A helical minibinder against a Micromonospora integrase

The target was an integrase from Micromonospora, and the sequence used may be only one domain of it. Integrases are enzymes that cut and rejoin DNA. The binder was a 65-residue minibinder built from four helices.

Target sequence: MRARLRQMHIDGRTYTWRAALHSVRVNGFSRRAVYVRAWGSGGKNSQKLEADLLSAPGPYVVDDGYPTPADVRAVILCGLESGWQPEQRGGTFVLSDREHGANFAAPGFQLTNPVRPGESADPTTHEAQQQG
Starting binder sequence: QEYDEDDEEFRRLLSEYNPEDIEILREFLGRDEENLKFFIFMVESPDDFKEFIKEIREYLAAKAQ

Folding the sequences together gives this model.
């Protein structure tokens, strides 16, 4: 586990976070996925926020997505809006496509359900709805 | 401010990768050094890096058509 703990300042508060990039498969194609973890000012003793992001396909089914700090900021903001309690001691709050995907917005990534390196993932709610 | 302390770690990590693979990654990231730094910090293993480079080579080849 080589992901470094980093900090992000939002609205006068500091959050500790780390993210790891890996590959998953969606409908037989490789896509980039980002596993984000974040904590409030109490550090790792506080309630952990977890999210998995999936790269969005570009025009003509070309995947040109790469993660930026804006994607991590979007995870933290979504967590706060969804009921994550960064000052609460212990526990884990999981963002998922099923529960939160319709309200997640980031530049090149979509919220997906939990997925681990090398696993297959379903298309996200946003991706599935793009055909309608 | 906080990213200045990361520059030394970034250079050390870059030295561990094949320069040709890093050049492919730079092309994919639009030759933006901050994007490269951010990407490199999120790669957890050499095997993951090689897989990403393979995917990126395929993407760039398809885009060139």
């Amino acid at each position: 586990m080589r992901a470094r703990l980093r900090q992000m300042h939002i609205d006068g508060r500091t959050y500790t976070w780390r993210a790891a990039l890996h590959s998953v498969r969606v409908n037989g194609f490789s896509r980039r996925a980002v596993y984000v973890r974040a904590w409030g000012s109490g550090g790792k003793n506080s309630q952990k926020l977890e999210a998995d992001l999936l790269s969005a396909p570009g025009p003509y089914v070309v995947d040109d997505g790469y993660p930026t700090p804006a994607d991590v900021r979007a995870v933290i903001l979504c967590g706060l809006e969804s009921g994550w309690q960064p000052e609460q001691r212990g526990g884990t709050f999981v963002l998922s496509d099923r529960e939160h995907g319709a309200n997640f917005a980031a530049p090149g990534f979509q919220l997906t359900n939990p997925v681990r390196p090398g696993e297959s993932a379903d298309p996200t709610t946003h991706e599935a709805q793009q055909q309608g | 401010q906080e990213y200045d302390e990361d520059d030394e770690e970034f250079r050390r990590l870059l030295s561990e990768y094949n320069p040709e693979d890093i050049e492919i990654l730079r092309e994919f990231l639009g030759r933006d050094e901050e994007n490269l730094k951010f990407f490199i910090f999120m790669v957890e293993s050499p095997d993951d890096f090689k897989e990403f480079i393979k995917e990126i080579r395929e993407y760039l080849a398809a885009k060139a058509q």

The site on the target combined a positively charged patch with a greasy one. Arg2, Arg4, Arg6 and Arg32 supplied the charge, while Trp17, Ala19, Leu21, Tyr66 and Pro67 formed most of the apolar surface. In the starting design, acidic residues on binder helix 1 paired with the arginines near the target's N-terminus. Helix 3 covered the apolar centre with Phe38, Phe39 and Met42, and helix 4 added Phe52 against Leu21, His22, Ser23 and Arg32. Nothing here was measured: the structures were computed, and each change in binding reflects how a structure prediction model scored that variant's interface.

The first variant carried p.Phe41His, on binder helix 3. Phe41 lay against target Arg6 and had no other contact. The mutation was expected to hurt binding, so the starting design remained the current lead. His41 stayed against Arg6 and even gained a hydrogen bond to it. That bond evidently did not compensate, perhaps because the smaller, more polar ring covered the arginine less well.

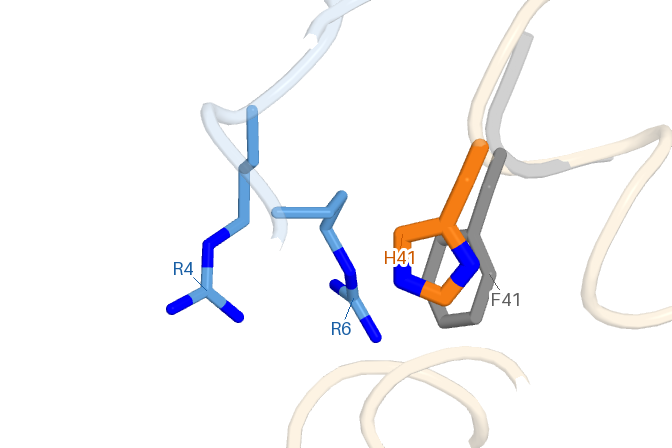
Close-up of p.Phe41His with target residues Arg4 and Arg6; the old side chain is gray, the new one orange and the target blue. In every panel, a dashed line is a polar contact in that particular model; the discussion ignores those that don't recur across predictions.

The next variant tested p.Phe38Leu, also on helix 3. Phe38 sat at the apolar centre, touching target Trp17, Pro67, Thr68 and Pro69. The variant was inferior by the score, and the current lead stood. The model gave no reliable placement for Leu38, so its contacts cannot be read. The likely cost was the aromatic ring, which suits a surface made of tryptophan and prolines.

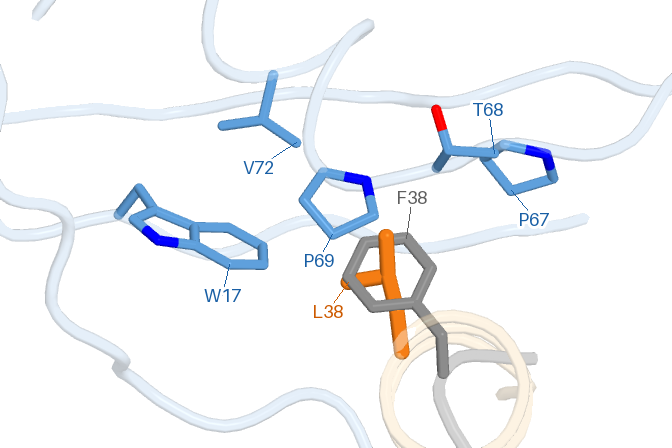
Close-up of p.Phe38Leu with target residues Trp17, Pro67, Thr68, Pro69 and Val72.

On helix 4, p.Phe52Thr replaced a ring that reached target Leu21, His22, Ser23 and Arg32. A predicted loss followed, and the mutation was not kept. Thr52 could not be placed with confidence either. A short, partly polar side chain probably left much of the surface once covered by the ring exposed.

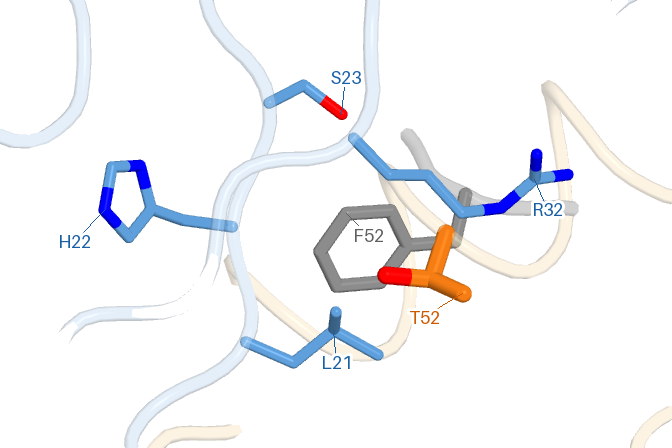
Close-up of p.Phe52Thr with target residues Leu21, His22, Ser23 and Arg32.

Two mutations were then made together, p.Phe28Ile on helix 2 and p.Met42Lys on helix 3. Phe28 touched target Asp64 and Tyr66. Met42 rested on Ala19 and Pro67, and its backbone hydrogen-bonded with the backbone of Leu21. This variant was expected to be a far weaker binder, and the lead was unchanged. Neither new side chain had a dependable position. A lysine charge set among apolar residues is a plausible cause, but the pair was not separated.

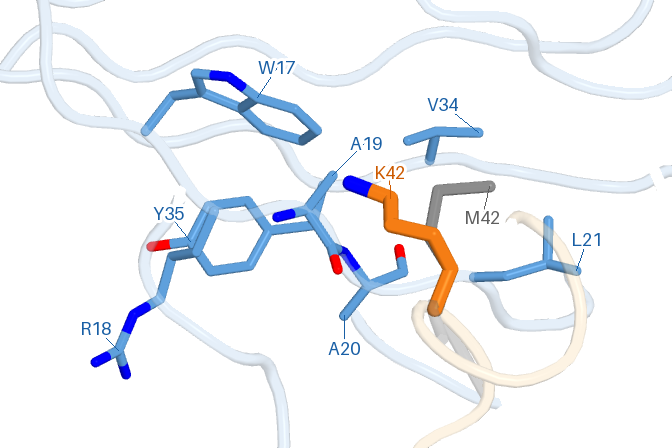
Close-up of p.Met42Lys, laid onto the earlier design's pose, with target residues including Trp17, Ala19, Leu21 and Val34.

Another pair combined p.Phe28Gln with p.Phe38Trp. At this point Phe28 still touched Asp64 and Tyr66, and Phe38 still covered Trp17, Pro67, Thr68 and Pro69. The variant was superior by the score and became the current lead. Gln28 hydrogen-bonded to the backbone of target Val62, and Trp38 lay against Arg6, Trp17 and Pro69. Elsewhere, binder Glu5 and Glu9 gained salt bridges with Arg4, and Glu9 another with Arg6, while the Glu55 salt bridge to Arg32 was lost. The broader aromatic surface of Trp38 may have helped, but the gain belongs to the pair.

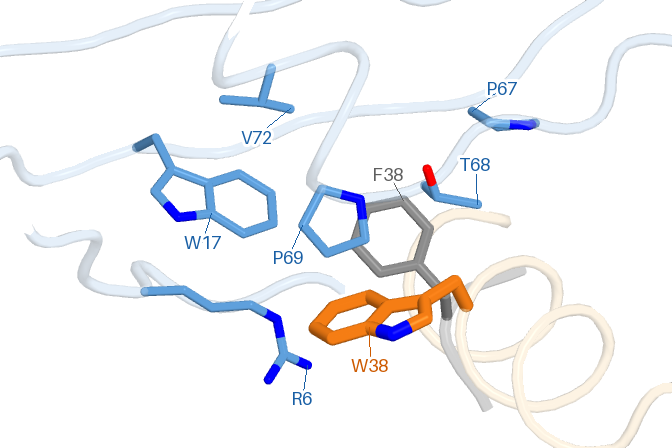
Close-up of p.Phe38Trp with target residues Arg6, Trp17, Pro67, Thr68, Pro69 and Val72.

The mutation p.Pro46Asp fell at the start of helix 4, where Pro46 had no steady contact with the target. It was expected to make essentially no difference, and the lead was retained. Asp46 came only marginally close to target Met1, and the Glu5 salt bridge to Arg4 disappeared. With so little contact before or after, a level result is unsurprising.

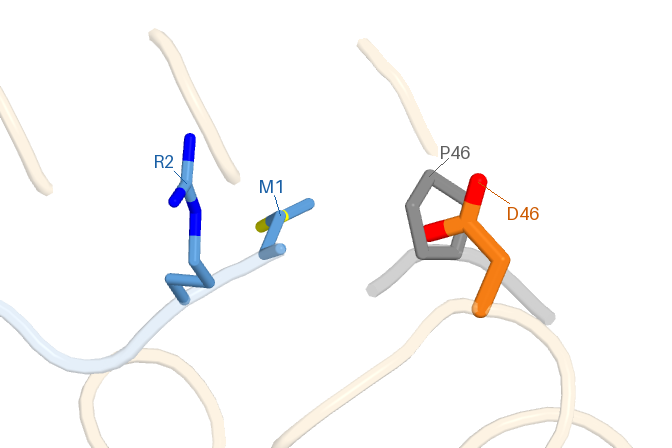
Close-up of p.Pro46Asp with target residues Met1 and Arg2.

Next came p.Met42Phe with p.Ser45Trp. In the current lead Met42 reached Trp17, Ala19, Pro67 and Thr68 and kept its backbone pairing with Leu21; Ser45, in the loop before helix 4, had no steady contact. Together the mutations were expected to hurt, and neither was carried forward. Phe42 preserved every one of the methionine's contacts and added Val34 and Val72, while Trp45 merely grazed Met1. The Glu5 salt bridge to Arg4 was lost as well. The contacts at position 42 do not explain the decline, and the variant could not show which mutation was responsible.

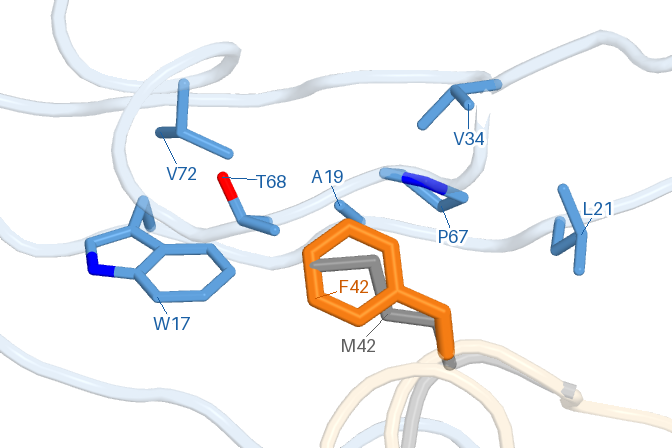
Close-up of p.Met42Phe with target residues including Trp17, Ala19, Val34, Pro67 and Val72.

The same methionine, with the same contacts, was then cut back by p.Met42Ala alone. The predicted loss was large, and the lead did not move. No trustworthy position emerged for Ala42. Since this was a single mutation, the loss can be assigned to it, most likely because alanine is too small to fill the space methionine occupied.

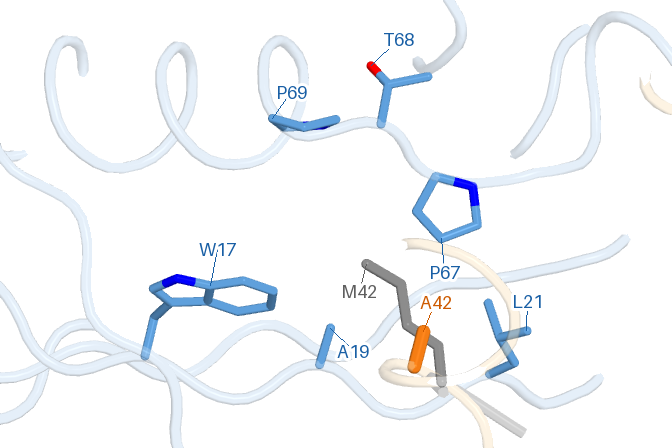
Close-up of p.Met42Ala with target residues Trp17, Ala19, Leu21, Pro67, Thr68 and Pro69.

On helix 1, p.Glu16Asn removed an acid that formed a salt bridge with target Arg2. By the score the variant was on a par with the lead, which was kept. Asn16 made no steady contact, and two others faded: Glu5 with Arg4, and Gln28 with Val62. The salt bridge to Arg2 therefore seemed to add little in the model, possibly because both partners were open to water.

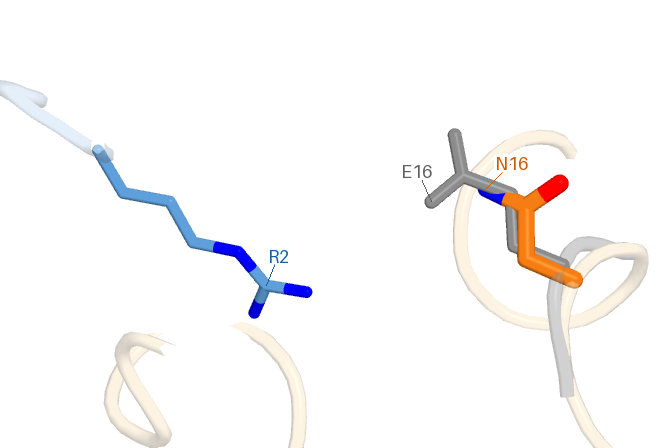
Close-up of p.Glu16Asn with target residue Arg2.

The mutation p.Glu51Ile was made on helix 4, at a residue without a steady target contact. It brought a predicted gain, and this variant became the current lead. Ile51 settled against Ser23, Phe52 also touched Ser23, and Asp48 hydrogen-bonded to that residue's backbone. Glu5 lost its bridge to Arg4 and Gln28 its contact with Val62. An apolar side chain probably suited this spot better than an unpaired charge.

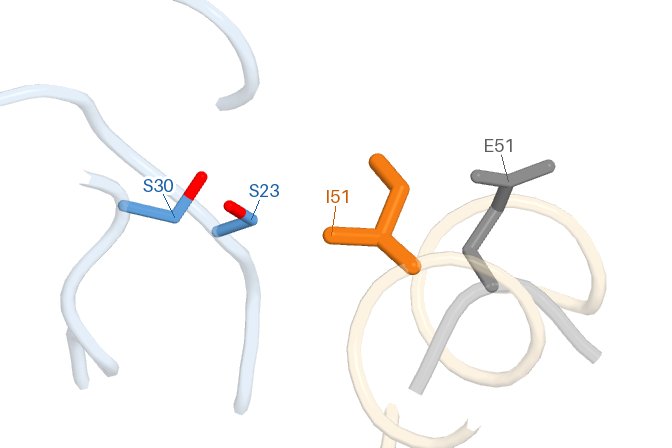
Close-up of p.Glu51Ile with target residues Ser23 and Ser30.

In the loop between helices 3 and 4, p.Glu44Ala replaced a residue that touched Ala20 and His22 and whose backbone hydrogen-bonded with that of Leu21. The variant was expected to be a stronger binder and took over as the current lead. Ala44 kept the backbone pairing and the contact with His22, and the Glu55 salt bridge to Arg32 returned. Removing a charge that had no partner on the target is the likeliest benefit.

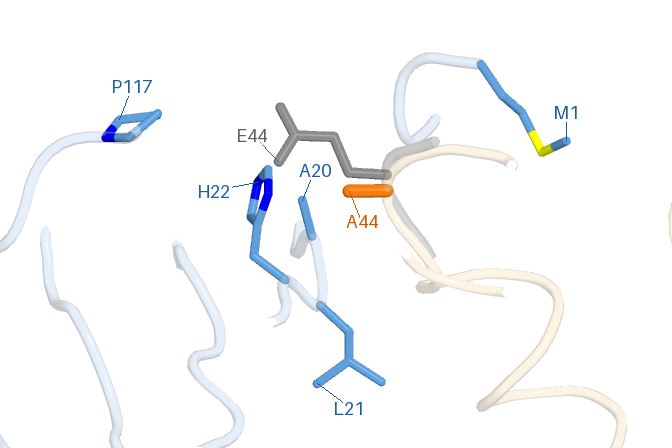
Close-up of p.Glu44Ala with target residues Met1, Ala20, Leu21, His22 and Pro117.

Helix 2 was revisited with p.Gln28Phe, joined by p.Asn35Lys on helix 3. Gln28 now had only marginal contact with Val62 and Tyr66, and Asn35 only brushed Thr68. The pair was inferior by the score, leaving the lead in place. Phe28 lay against Tyr66, Lys35 found no steady partner, and Glu55 lost its bridge to Arg32. That lost bridge may have contributed, but the two mutations cannot be told apart.

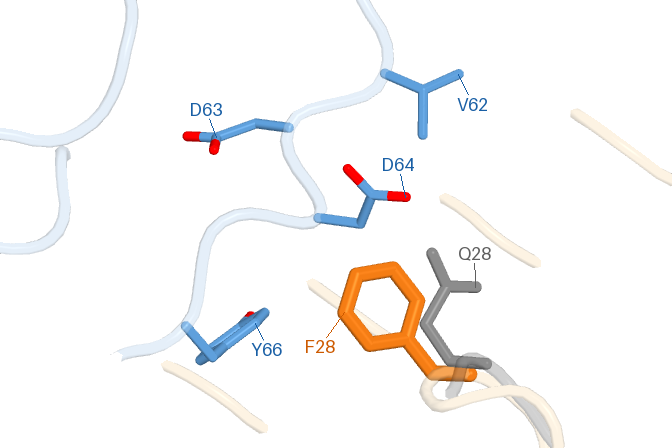
Close-up of p.Gln28Phe with target residues Val62, Asp63, Asp64 and Tyr66.

The variant with p.Leu29Val and p.Ile51Phe altered helices 2 and 4. Leu29 packed against Tyr66, and Ile51 against Ser23. Binding was expected to weaken, so both originals stayed. Val29 still met Tyr66, and Phe51 touched Ser30 as well as Ser23. Ile56 and Tyr59 gained Val61, while Glu55 lost Val61 and Tyr59 lost Tyr60. Contacts were exchanged more than lost, so they do not account for the result.

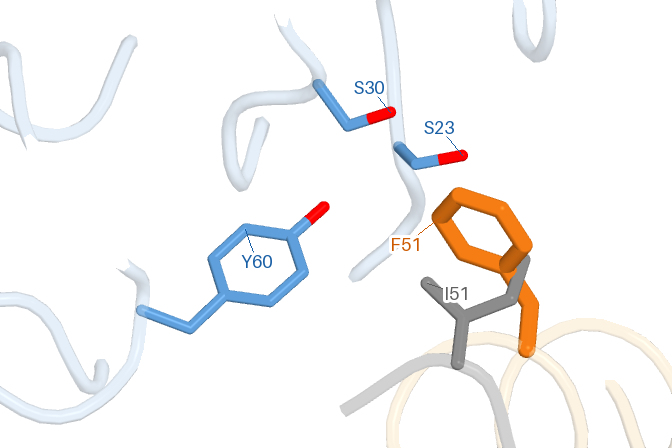
Close-up of p.Ile51Phe with target residues Ser23, Ser30 and Tyr60.

Position 42 was tested again with p.Met42Gln, against the same four side-chain neighbours and the Leu21 backbone pairing. The variant was expected to be a much weaker binder, and methionine was retained. Gln42 held Ala19, Pro67 and the backbone pairing, and gained a hydrogen bond to the backbone of Pro67, but let go of Trp17 and Thr68. An amide similar in length to methionine probably paid too much for being buried among apolar residues.

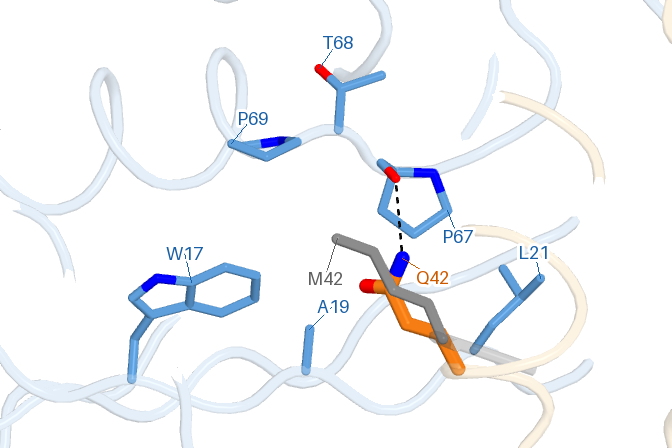
Close-up of p.Met42Gln with target residues Trp17, Ala19, Leu21, Pro67, Thr68 and Pro69.

A milder change at position 52, p.Phe52Leu, again concerned the ring facing Leu21, His22, Ser23 and Arg32. It too gave a predicted loss, and the lead held. Leu52 kept Leu21, Ser23 and Arg32 but no longer touched His22. Gln28 gained Tyr66, and Glu55 lost Val61. Staying apolar was evidently not enough, which suggests that the aromatic ring itself mattered.

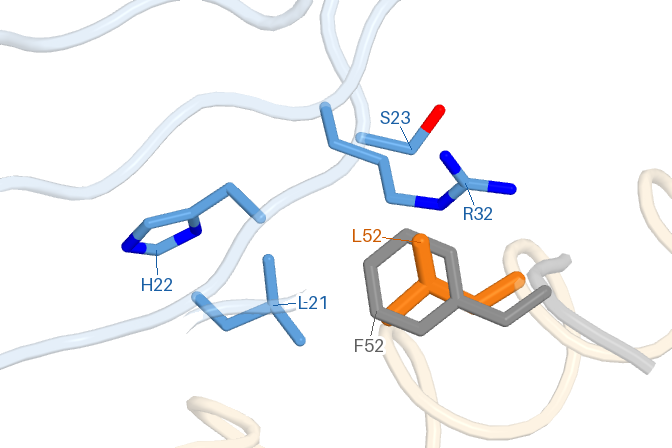
Close-up of p.Phe52Leu with target residues Leu21, His22, Ser23 and Arg32.

Finally, p.Gln28Phe was combined with p.Leu29Phe on helix 2. Gln28 had its marginal contacts with Val62 and Tyr66, and Leu29 its packing on Tyr66. The score barely separated this variant from the lead, which was kept. Phe28 reached Val62 and Tyr66, Phe29 stayed on Tyr66, and Phe52 gained Tyr66. Against that, Glu55 lost both Arg32 and Val61, and Tyr59 lost Tyr60. Gains on one side may have offset losses on the other.

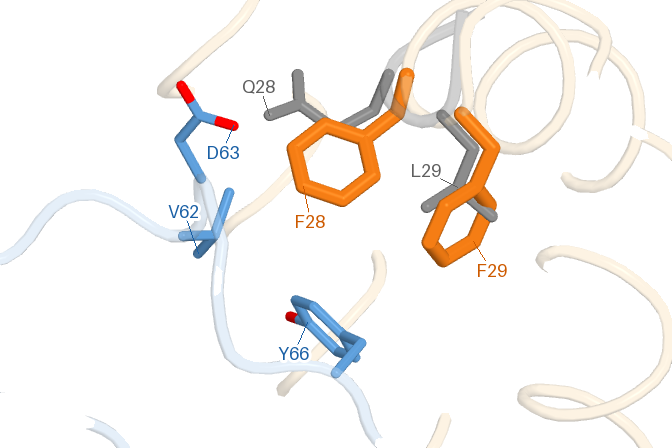
Close-up of p.Gln28Phe and p.Leu29Phe with target residues Val62, Asp63 and Tyr66.

The best design overall was therefore the variant that introduced p.Glu44Ala, which also carried p.Phe28Gln, p.Phe38Trp and p.Glu51Ile. It was predicted to bind far better than the starting design, with a confidently modelled interface.

Final binder sequence: QEYDEDDEEFRRLLSEYNPEDIEILREQLGRDEENLKWFIFMVASPDDFKIFIKEIREYLAAKAQ

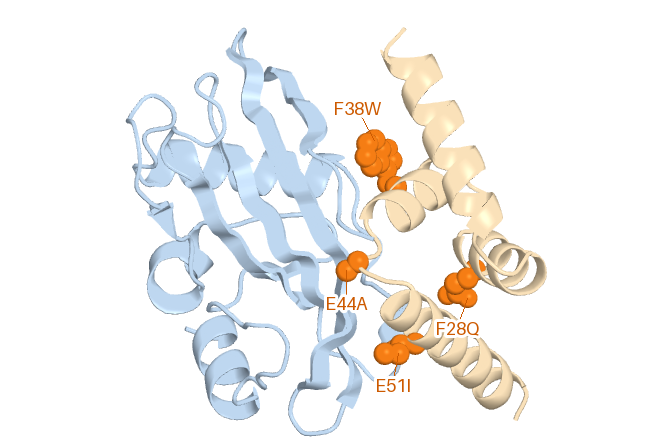
The whole final complex, with the target in pale blue, the binder in pale orange and the side chains that differ from the start as orange spheres.

For this target, the predictions favor an apolar, well-filled centre with acids around it. Position 42 was the most sensitive: methionine fitted between Trp17, Ala19, Pro67 and Thr68, and alanine and glutamine each brought a large predicted loss. Lysine and phenylalanine also fared worse there, though only in company with other mutations. Position 52 favors phenylalanine over leucine or threonine. Position 38 favors an aromatic side chain: leucine was worse, and tryptophan came with a gain shared with p.Phe28Gln. At position 41, phenylalanine scored better than histidine over Arg6.

Near His22 and Ser23, the predictions favor small or apolar side chains over unpaired acids, namely alanine at 44 and isoleucine at 51. Phenylalanine at 51 did worse, but alongside p.Leu29Val. Acids look better placed where they can meet arginines, as Asp6 and Glu9 do with Arg6, and Glu55 with Arg32, although none of these was mutated. Not every such pair seems to count, since losing the one between Glu16 and Arg2 changed little. Position 28 remains unsettled, because it was only ever changed together with another residue. What to avoid most clearly is shrinking Met42 or putting a polar group in its place.